# Changing an antibody Fv against ribosomal protein bS6

The target is the small ribosomal subunit protein bS6 from Clostridia: MNKYESVIIVNPNIDEAGLKALEEKFTGLINENGKVESVENMGKKRLAYEIKKFKEGTYMLFNFEANPDSIKELERVYRITDDVIKFIVVRKED

The starting antibody Fv is: VH: QVQLVQSGAEVKKPGSSVKVSCKASGYGFTSIFRHWVRQAPGQGLEWMGIINKKVDFIYYNQRFKGRVTITADESTSTAYMELSSLRSEDTAVYYCARGKGPVTYFDYWGQGTLVTVSS VL: DIVMTQTPLSLSVTPGQPASISCRSSQSLDNSKGKSYLHWYLQKPGQSPQLLIYKASNRASGVPDRFSGSGSGTDFTLKISRVEAEDVGVYYCMQAKGLPGTFGQGTKLEIK

Structure prediction before any mutation:
Amino acid sequence: MNKYESVIIVNPNIDEAGLKALEEKFTGLINENGKVESVENMGKKRLAYEIKKFKEGTYMLFNFEANPDSIKELERVYRITDDVIKFIVVRKED
Amino acid sequence: QVQLVQSGAEVKKPGSSVKVSCKASGYGFTSIFRHWVRQAPGQGLEWMGIINKKVDFIYYNQRFKGRVTITADESTSTAYMELSSLRSEDTAVYYCARGKGPVTYFDYWGQGTLVTVSS
Amino acid sequence: DIVMTQTPLSLSVTPGQPASISCRSSQSLDNSKGKSYLHWYLQKPGQSPQLLIYKASNRASGVPDRFSGSGSGTDFTLKISRVEAEDVGVYYCMQAKGLPGTFGQGTKLEIK
Repeated sequence: MNKYESVIIVNPNIDEAGLKALEEKFTGLINENGKVESVENMGKKRLAYEIKKFKEGTYMLFNFEANPDSIKELERVYRITDDVIKFIVVRKED
Repeated sequence: QVQLVQSGAEVKKPGSSVKVSCKASGYGFTSIFRHWVRQAPGQGLEWMGIINKKVDFIYYNQRFKGRVTITADESTSTAYMELSSLRSEDTAVYYCARGKGPVTYFDYWGQGTLVTVSS
Repeated sequence: DIVMTQTPLSLSVTPGQPASISCRSSQSLDNSKGKSYLHWYLQKPGQSPQLLIYKASNRASGVPDRFSGSGSGTDFTLKISRVEAEDVGVYYCMQAKGLPGTFGQGTKLEIK
């Protein structure tokens, strides 16, 4: 397993229940082939540039371990999730 | 092994712009985050912003948004910070620093670039 | 933004004596696993900052074991068990739980 850090930027207009549902969805997905170490809601922030007509977004940080083979599926699920307006997944160096 | 080398000191007039470079060398540097931090004379540290061009991640401290632009050139492993509409209170040493992620500690720092803004 | 408050802002210590620097955050820096997003840097005179302690209690590579960090939640401490002449400089705590990361005001350590 490798260590990863992921940031997602979420539609700023969803409510707290919706945000928690996304957290649980992605935590569950990661835990299928890895282990979530932490999840942090960093709050609503102004974007460096406009993304999909949004000037703000809610930032969430995931730290986790996972098999490298599972990262493509995580990115695919992020990409098709409408309320995720941007994401990154970065492998941490040992 | 990891080394961050910044451009030299600059003297600027109010209202102008400055662009500071930070060239990285060492293993895996093109995939890591570059942060910018400044320090006014006799004062503490202030985080300005972050870039990782490879994953298209960039964020500016709201305090500077509108005046700060951070860019990177992957081919030269160089990040740039440009601060526009300079004021005397922008006189500071500007540092670049390495982070392994967007929200992390800085394990390597550049040597700093003194920017002096005076009329 | 998370506000970081250091005390004291200045510290004058006789060589060989201990020193203690406190850092307080406006909100908890703990993650869901109880690890803290609190880091310490030393800026020696005329130098760039350098990492001393990461995640509250882990010494960075090359940092002497007379430096130790502790704390959780909102209250953190950096201790130097025996201050040496090369320890002079300004000590900063930093939170990296959110964006932007924020620093304490700094604590200047001097030798008496």

The site is a β-sheet face where hydrophobic target Val7, Met42, Leu61, Ile88 and Val90 lie among acidic Glu5, Glu37 and Glu40. Heavy CDR-H2 covers target Ile88, CDR-H3 reaches target Glu5, and light CDR-L1 lies by target Glu37.

Nothing here is measured: all structures and outcomes are predicted. Numbering runs sequentially along each chain, and each trial starts from the incumbent, the best design so far.

## Trial 1: heavy F33Y, light K33R

Is predicted binding preserved, improved or reduced following these changes?

Result: Reduced. In CDR-H1, heavy Phe33 rests against target Ile88 and Val90; tyrosine keeps only Val90. Light Arg33, like lysine, stays near the positive target Lys35. A hydroxyl may suit the hydrophobic patch poorly, but neither change is isolated.

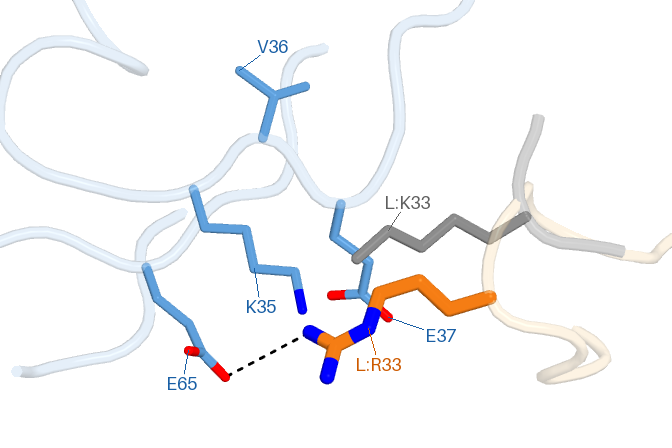
Light K33R near target Lys35, Glu37 and Glu65, with the old side chain gray, the new orange and target residues blue. Throughout, dashed lines are the polar contacts of just the one model drawn; the text follows the consensus of the predictions, so the two can differ.

## Trial 2: heavy F57I, heavy G101K

Can this variant out-bind the incumbent in the prediction?

Result: No, it falls far short. Heavy Phe57 covers target Val7 and Ile88, while heavy Gly101 grazes target Glu5. The variant cannot be placed reliably, so lost aromatic surface and crowding by lysine are only guesses.

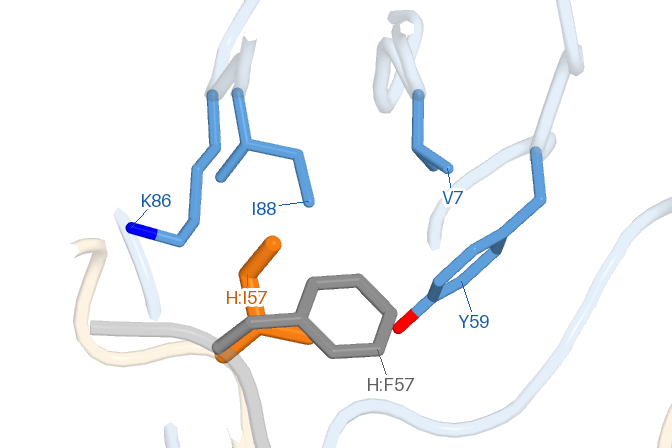
Heavy F57I, laid onto the earlier pose, near target Val7 and Ile88.

## Trial 3: heavy F33G, light L99I

Is this variant predicted to bind more tightly than the incumbent?

Result: No, much less tightly. Glycine removes the ring covering target Ile88 and Val90, and isoleucine reshapes a CDR-L3 residue touching target Met42, Lys45 and Tyr59. No dependable complex emerges to separate their effects.

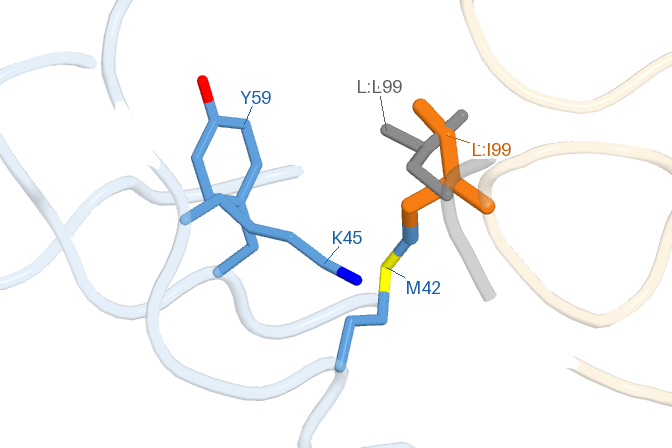
Light L99I beside target Met42, Lys45 and Tyr59.

## Trial 4: light S32K

True or false: light S32K weakens predicted binding?

Result: False, predicted binding strengthens, and the change is kept. Light Ser32 skims target residues 37–40, and lysine only brushes Glu37, so its own contacts explain little. Positive charge may suit this acidic edge. Among shifts elsewhere, light Lys97 gains contact with target Glu40 as light Tyr37 loses it.

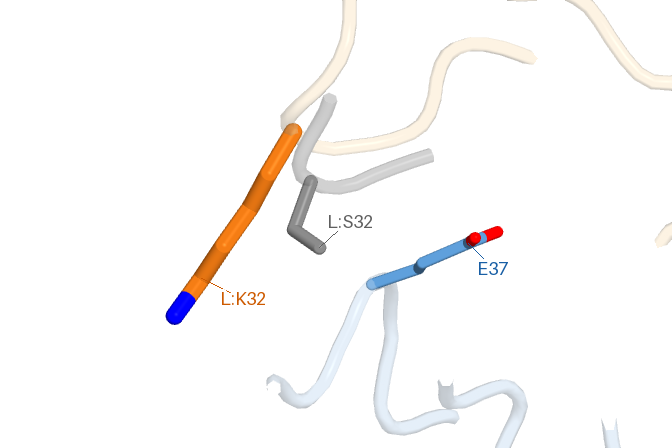
Light S32K near target Glu37, with the old binder laid onto the new pose.

## Trial 5: heavy P102R

What is the expected effect of heavy P102R on binding?

Result: It is expected to diminish binding greatly. Heavy Pro102 sits against target Glu5 and Val7, and the variant's placement is uncertain. Despite the nearby acid, a long, charged side chain probably fits this largely hydrophobic spot badly.

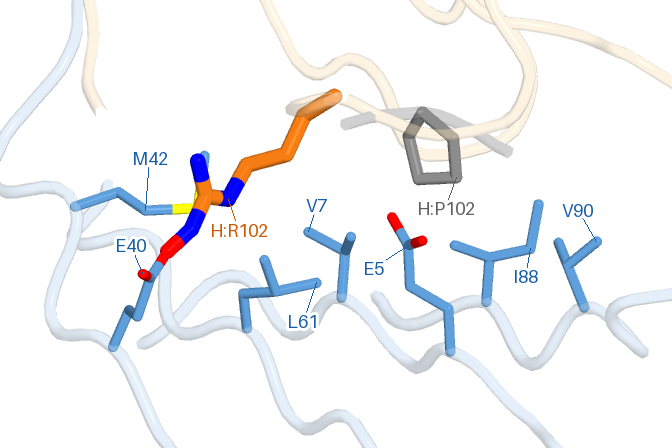
Heavy P102R among target Glu5, Val7, Leu61 and Ile88.

## Trial 6: heavy K100H, light L99I

Do these changes hurt predicted binding?

Result: Yes, predicted binding suffers. Light Ile99 keeps leucine's contact with target Met42 and its backbone hydrogen bond to target Lys45. Heavy residue 100 only grazes the target either way, but histidine gives up most of the charge near target Glu93, a possible cost.

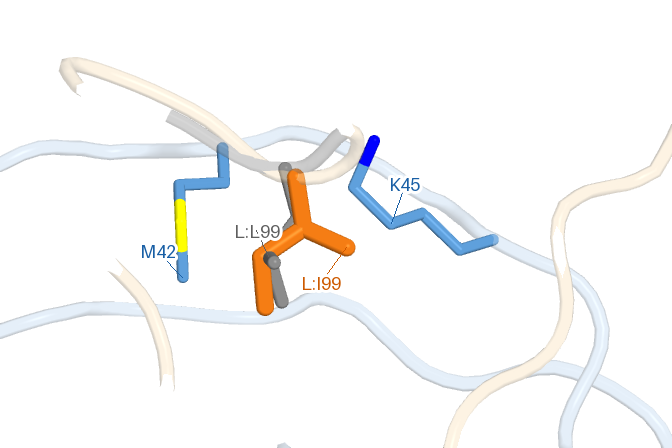
Light L99I beside target Met42 and Lys45.

## Trial 7: heavy F57Y, heavy V103L

Do these changes preserve, improve or reduce modelled binding?

Result: They reduce it sharply. Heavy Phe57 meets target Val7 and Ile88; heavy Val103 touches target Leu61 and makes a backbone hydrogen bond to target Glu5. Added polarity or bulk may disrupt that fit, though no trustworthy pose shows how.

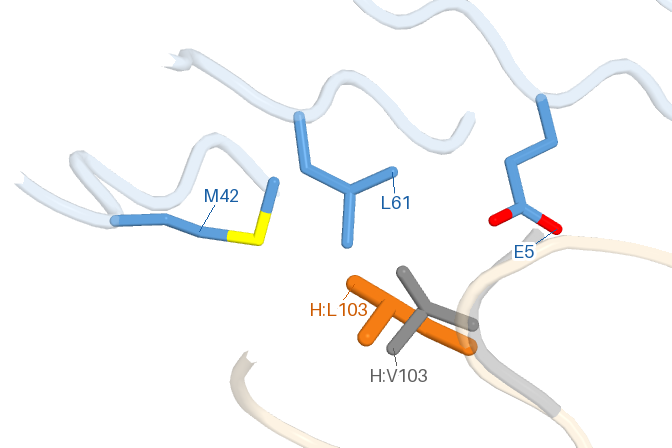
Heavy V103L, laid onto the earlier pose, near target Glu5, Met42 and Leu61.

## Trial 8: heavy F57Y, light Y37F

Can this variant be expected to out-bind the incumbent?

Result: No, it falls well short. One change adds a hydroxyl beside target Val7 and Ile88; the other removes the hydroxyl bonded to target Ser38. Both F57Y variants lack a reliable pose, which casts suspicion on that change without isolating it.

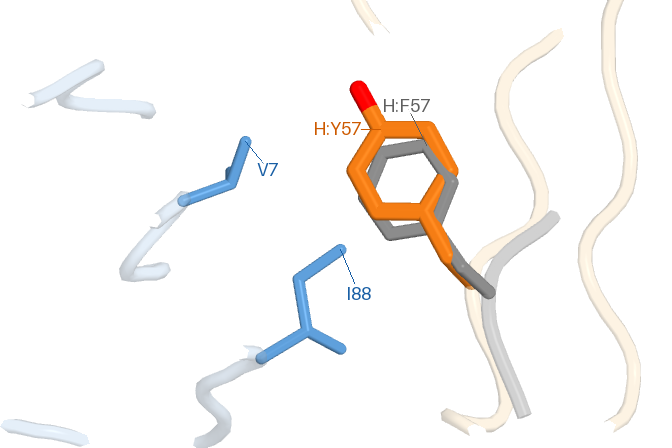
Heavy F57Y, laid onto the earlier pose, near target Val7 and Ile88.

## Trial 9: heavy V103Y, heavy Y105H

Is this variant's computed binding tighter than the incumbent's?

Result: No, far looser. Heavy Tyr105 hardly reaches target Asp94, whereas heavy Val103 nestles against target Leu61. An oversized ring replacing valine seems the likelier problem, but the variant's geometry is unresolved.

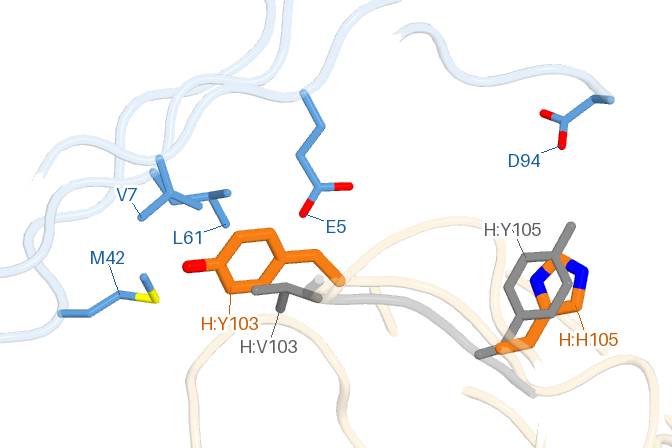
Heavy V103Y and Y105H, laid onto the earlier pose, near target Glu5, Leu61 and Asp94.

## Trial 10: heavy P102I, light G98K

True or false: these changes make a weaker predicted binder?

Result: False, it becomes a stronger predicted binder, and both changes are kept. Heavy Ile102 retains proline's contacts with target Glu5 and Val7, reaches target Ile88 and adds a backbone hydrogen bond to Glu5, plausibly through the amide hydrogen proline lacks. Light Lys98 leans on target Met42, which glycine scarcely touches. Either change could contribute.

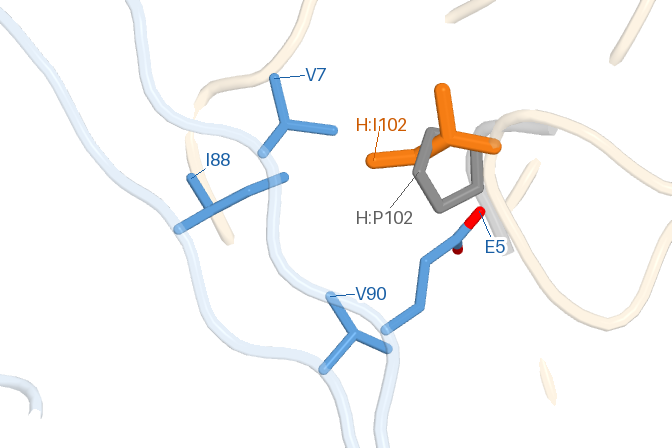
Heavy P102I among target Glu5, Val7, Ile88 and Val90.

## Trial 11: light N31D

In brief, how is light N31D expected to affect binding?

Result: It is expected to diminish binding. Light Asn31 lightly touches target Glu37 and Ser38. Aspartate presses a negative charge against Glu37, probably causing repulsion, and light Tyr37 loses its hydrogen bond to target Ser38.

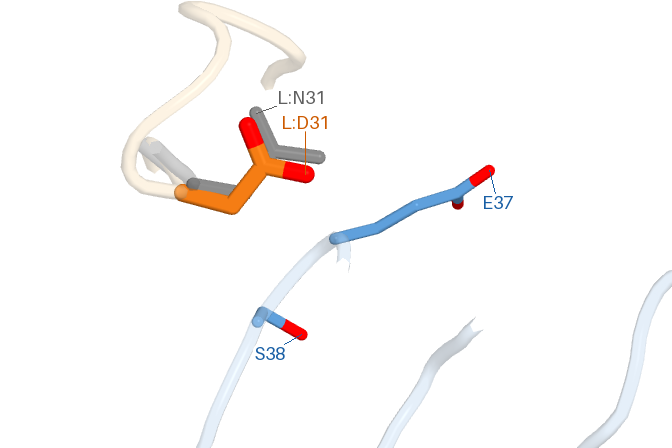
Light N31D beside target Glu37 and Ser38.

## Trial 12: heavy K54R

Is heavy K54R predicted to hurt binding?

Result: No, it is essentially neutral, and the incumbent stays. Neither lysine nor arginine holds a lasting target contact from this CDR-H2 position, and the charge is unchanged.

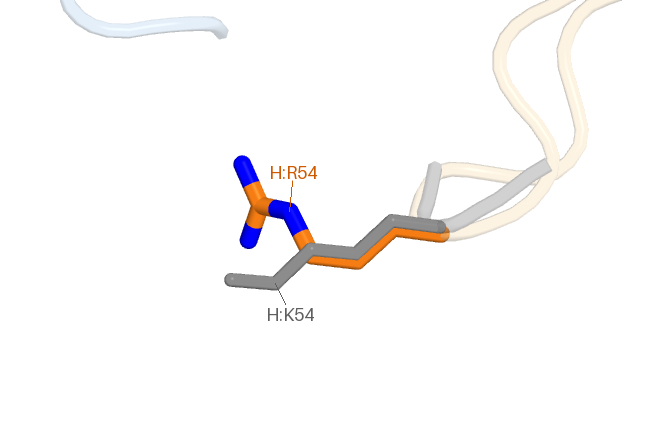
Heavy K54R, with no target residue close enough to draw.

## Trial 13: heavy I58T, heavy V103T

Is predicted binding preserved, improved or reduced by these threonines?

Result: Reduced. Heavy residues 58 and 103 still touch target Ala48 and Leu61 respectively, and Thr103 even adds a hydrogen bond to target Glu5. That may not repay the cost of burying polar groups. Light Lys98 also loses contact with target Met42.

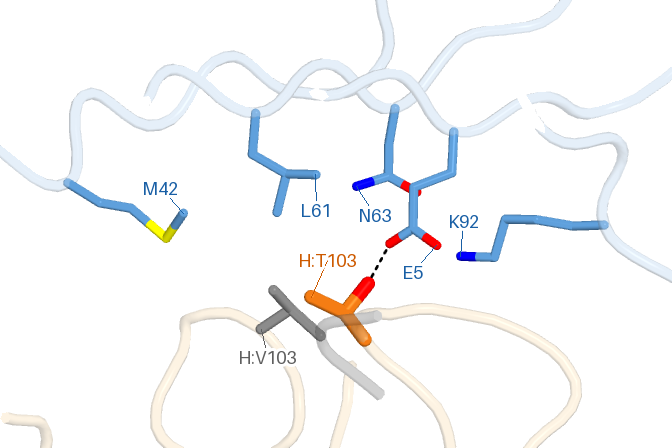
Heavy V103T near target Glu5, Met42 and Leu61.

## Trial 14: heavy I58V, light K97T

Can this variant out-bind the incumbent, as modelled?

Result: No, it falls short. Heavy Val58 keeps isoleucine's contact with target Ala48, but light Thr97 gives up lysine's salt bridge to target Glu40. Light-chain hydrogen bonds to target Ser38 and Lys45 also vanish. The lost bridge is a plausible cause, though not isolated.

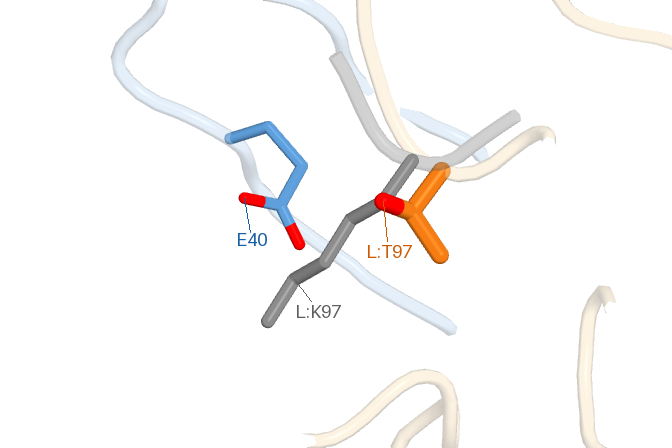
Light K97T beside target Glu40.

## Trial 15: light N31S, light K33E

Is this variant expected to bind more tightly than the incumbent?

Result: No, about as tightly, so neither change is kept. Light Ser31, like asparagine, only skims the target. Light Glu33 keeps lysine's contact with target Glu37 while shedding both the contact and the like-charge pairing with target Lys35, effects that may cancel.

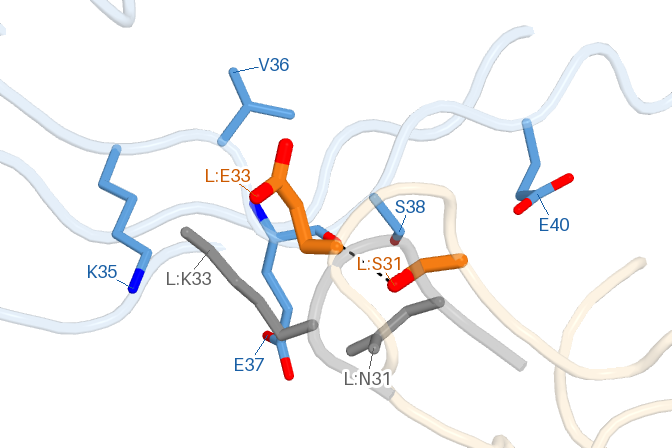
Light K33E and N31S near target Lys35, Glu37 and Ser38.

## Trial 16: heavy K100L

True or false: heavy K100L weakens computed binding?

Result: True, it is predicted to weaken. Heavy Lys100 now lies against target Glu93; leucine loses that contact and merely brushes target Lys92. Together with the histidine variant, this suggests that positive charge suits the target's acidic tail.

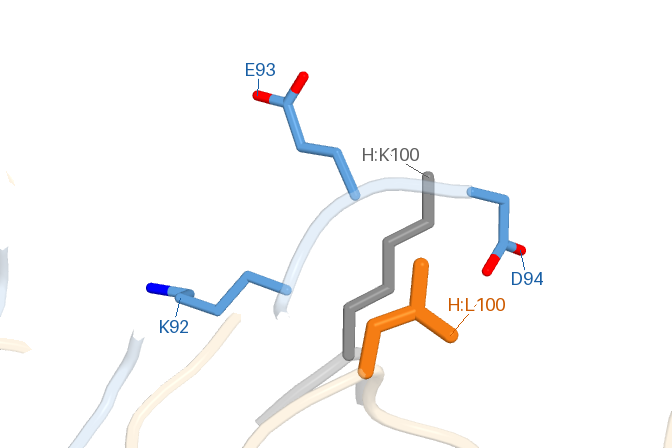
Heavy K100L near target Lys92, Glu93 and Asp94.

## Trial 17: heavy V55L, heavy G101S

What effect are these changes expected to have on binding?

Result: They are expected to enhance it, and both are kept. Heavy Leu55 touches target Ile88 as valine does. Where glycine hardly engages, heavy Ser101 hydrogen-bonds to target Glu5 and contacts target Lys92. Serine offers the more visible explanation, but neither change is tested alone.

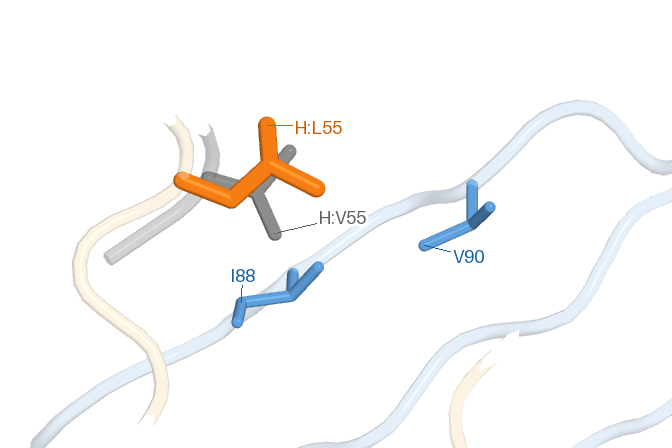
Heavy V55L beside target Ile88 and Val90.

## Trial 18: light K33S

Does light K33S hurt modelled binding?

Result: No, it is essentially neutral, and the incumbent stays. Light Lys33 now touches target Glu37 and forms a salt bridge with target Glu65. Serine loses the bridge and only grazes the surface, suggesting that this pairing contributes little.

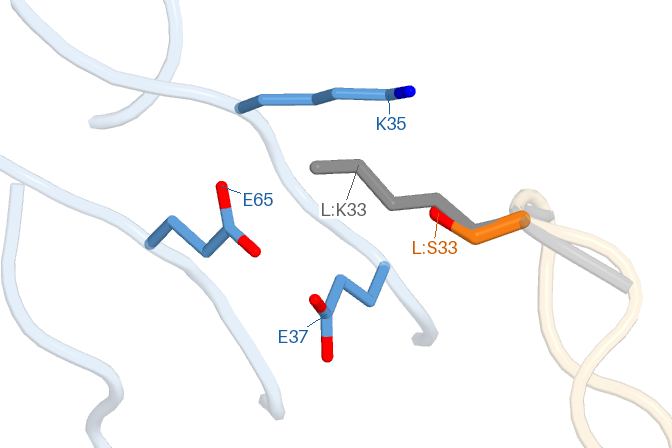
Light K33S near target Lys35, Glu37 and Glu65.

## The final design

The best design carries heavy V55L, G101S and P102I with light S32K and G98K, and is predicted to bind far better than the start.

Its sequence is: VH: QVQLVQSGAEVKKPGSSVKVSCKASGYGFTSIFRHWVRQAPGQGLEWMGIINKKLDFIYYNQRFKGRVTITADESTSTAYMELSSLRSEDTAVYYCARGKSIVTYFDYWGQGTLVTVSS VL: DIVMTQTPLSLSVTPGQPASISCRSSQSLDNKKGKSYLHWYLQKPGQSPQLLIYKASNRASGVPDRFSGSGSGTDFTLKISRVEAEDVGVYYCMQAKKLPGTFGQGTKLEIK

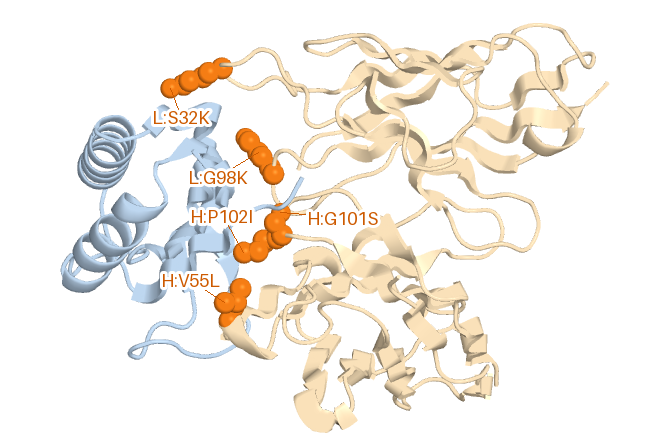
The final complex, target pale blue and binder pale orange, with side chains that differ from the start as orange spheres.

## What this target wants

The predictions favor hydrophobic side chains across the sheet: heavy Phe33, Leu55, Phe57, Ile102 and Val103 together cover target Val7, Leu61, Ile88 and Val90. Target Glu5 takes hydrogen bonds from small, polar heavy Ser101 and the backbone of heavy residues 102 and 103. Heavy Asp56, never varied, pairs with target Lys86 and Tyr49.

At the acidic edges they favor lysine: light Lys32 by target Glu37, light Lys97 and Lys98 bridging to target Glu40, and heavy Lys100 near target Glu93. Light position 33 tolerates serine, and heavy position 54 arginine.

They disfavor aspartate at light 31, leucine at heavy 100 and especially arginine at heavy 102. Every variant replacing heavy Phe33, Phe57, Ile58 or Val103 also fares worse, though always alongside another change, so the predictions favor keeping their shape and nonpolar character.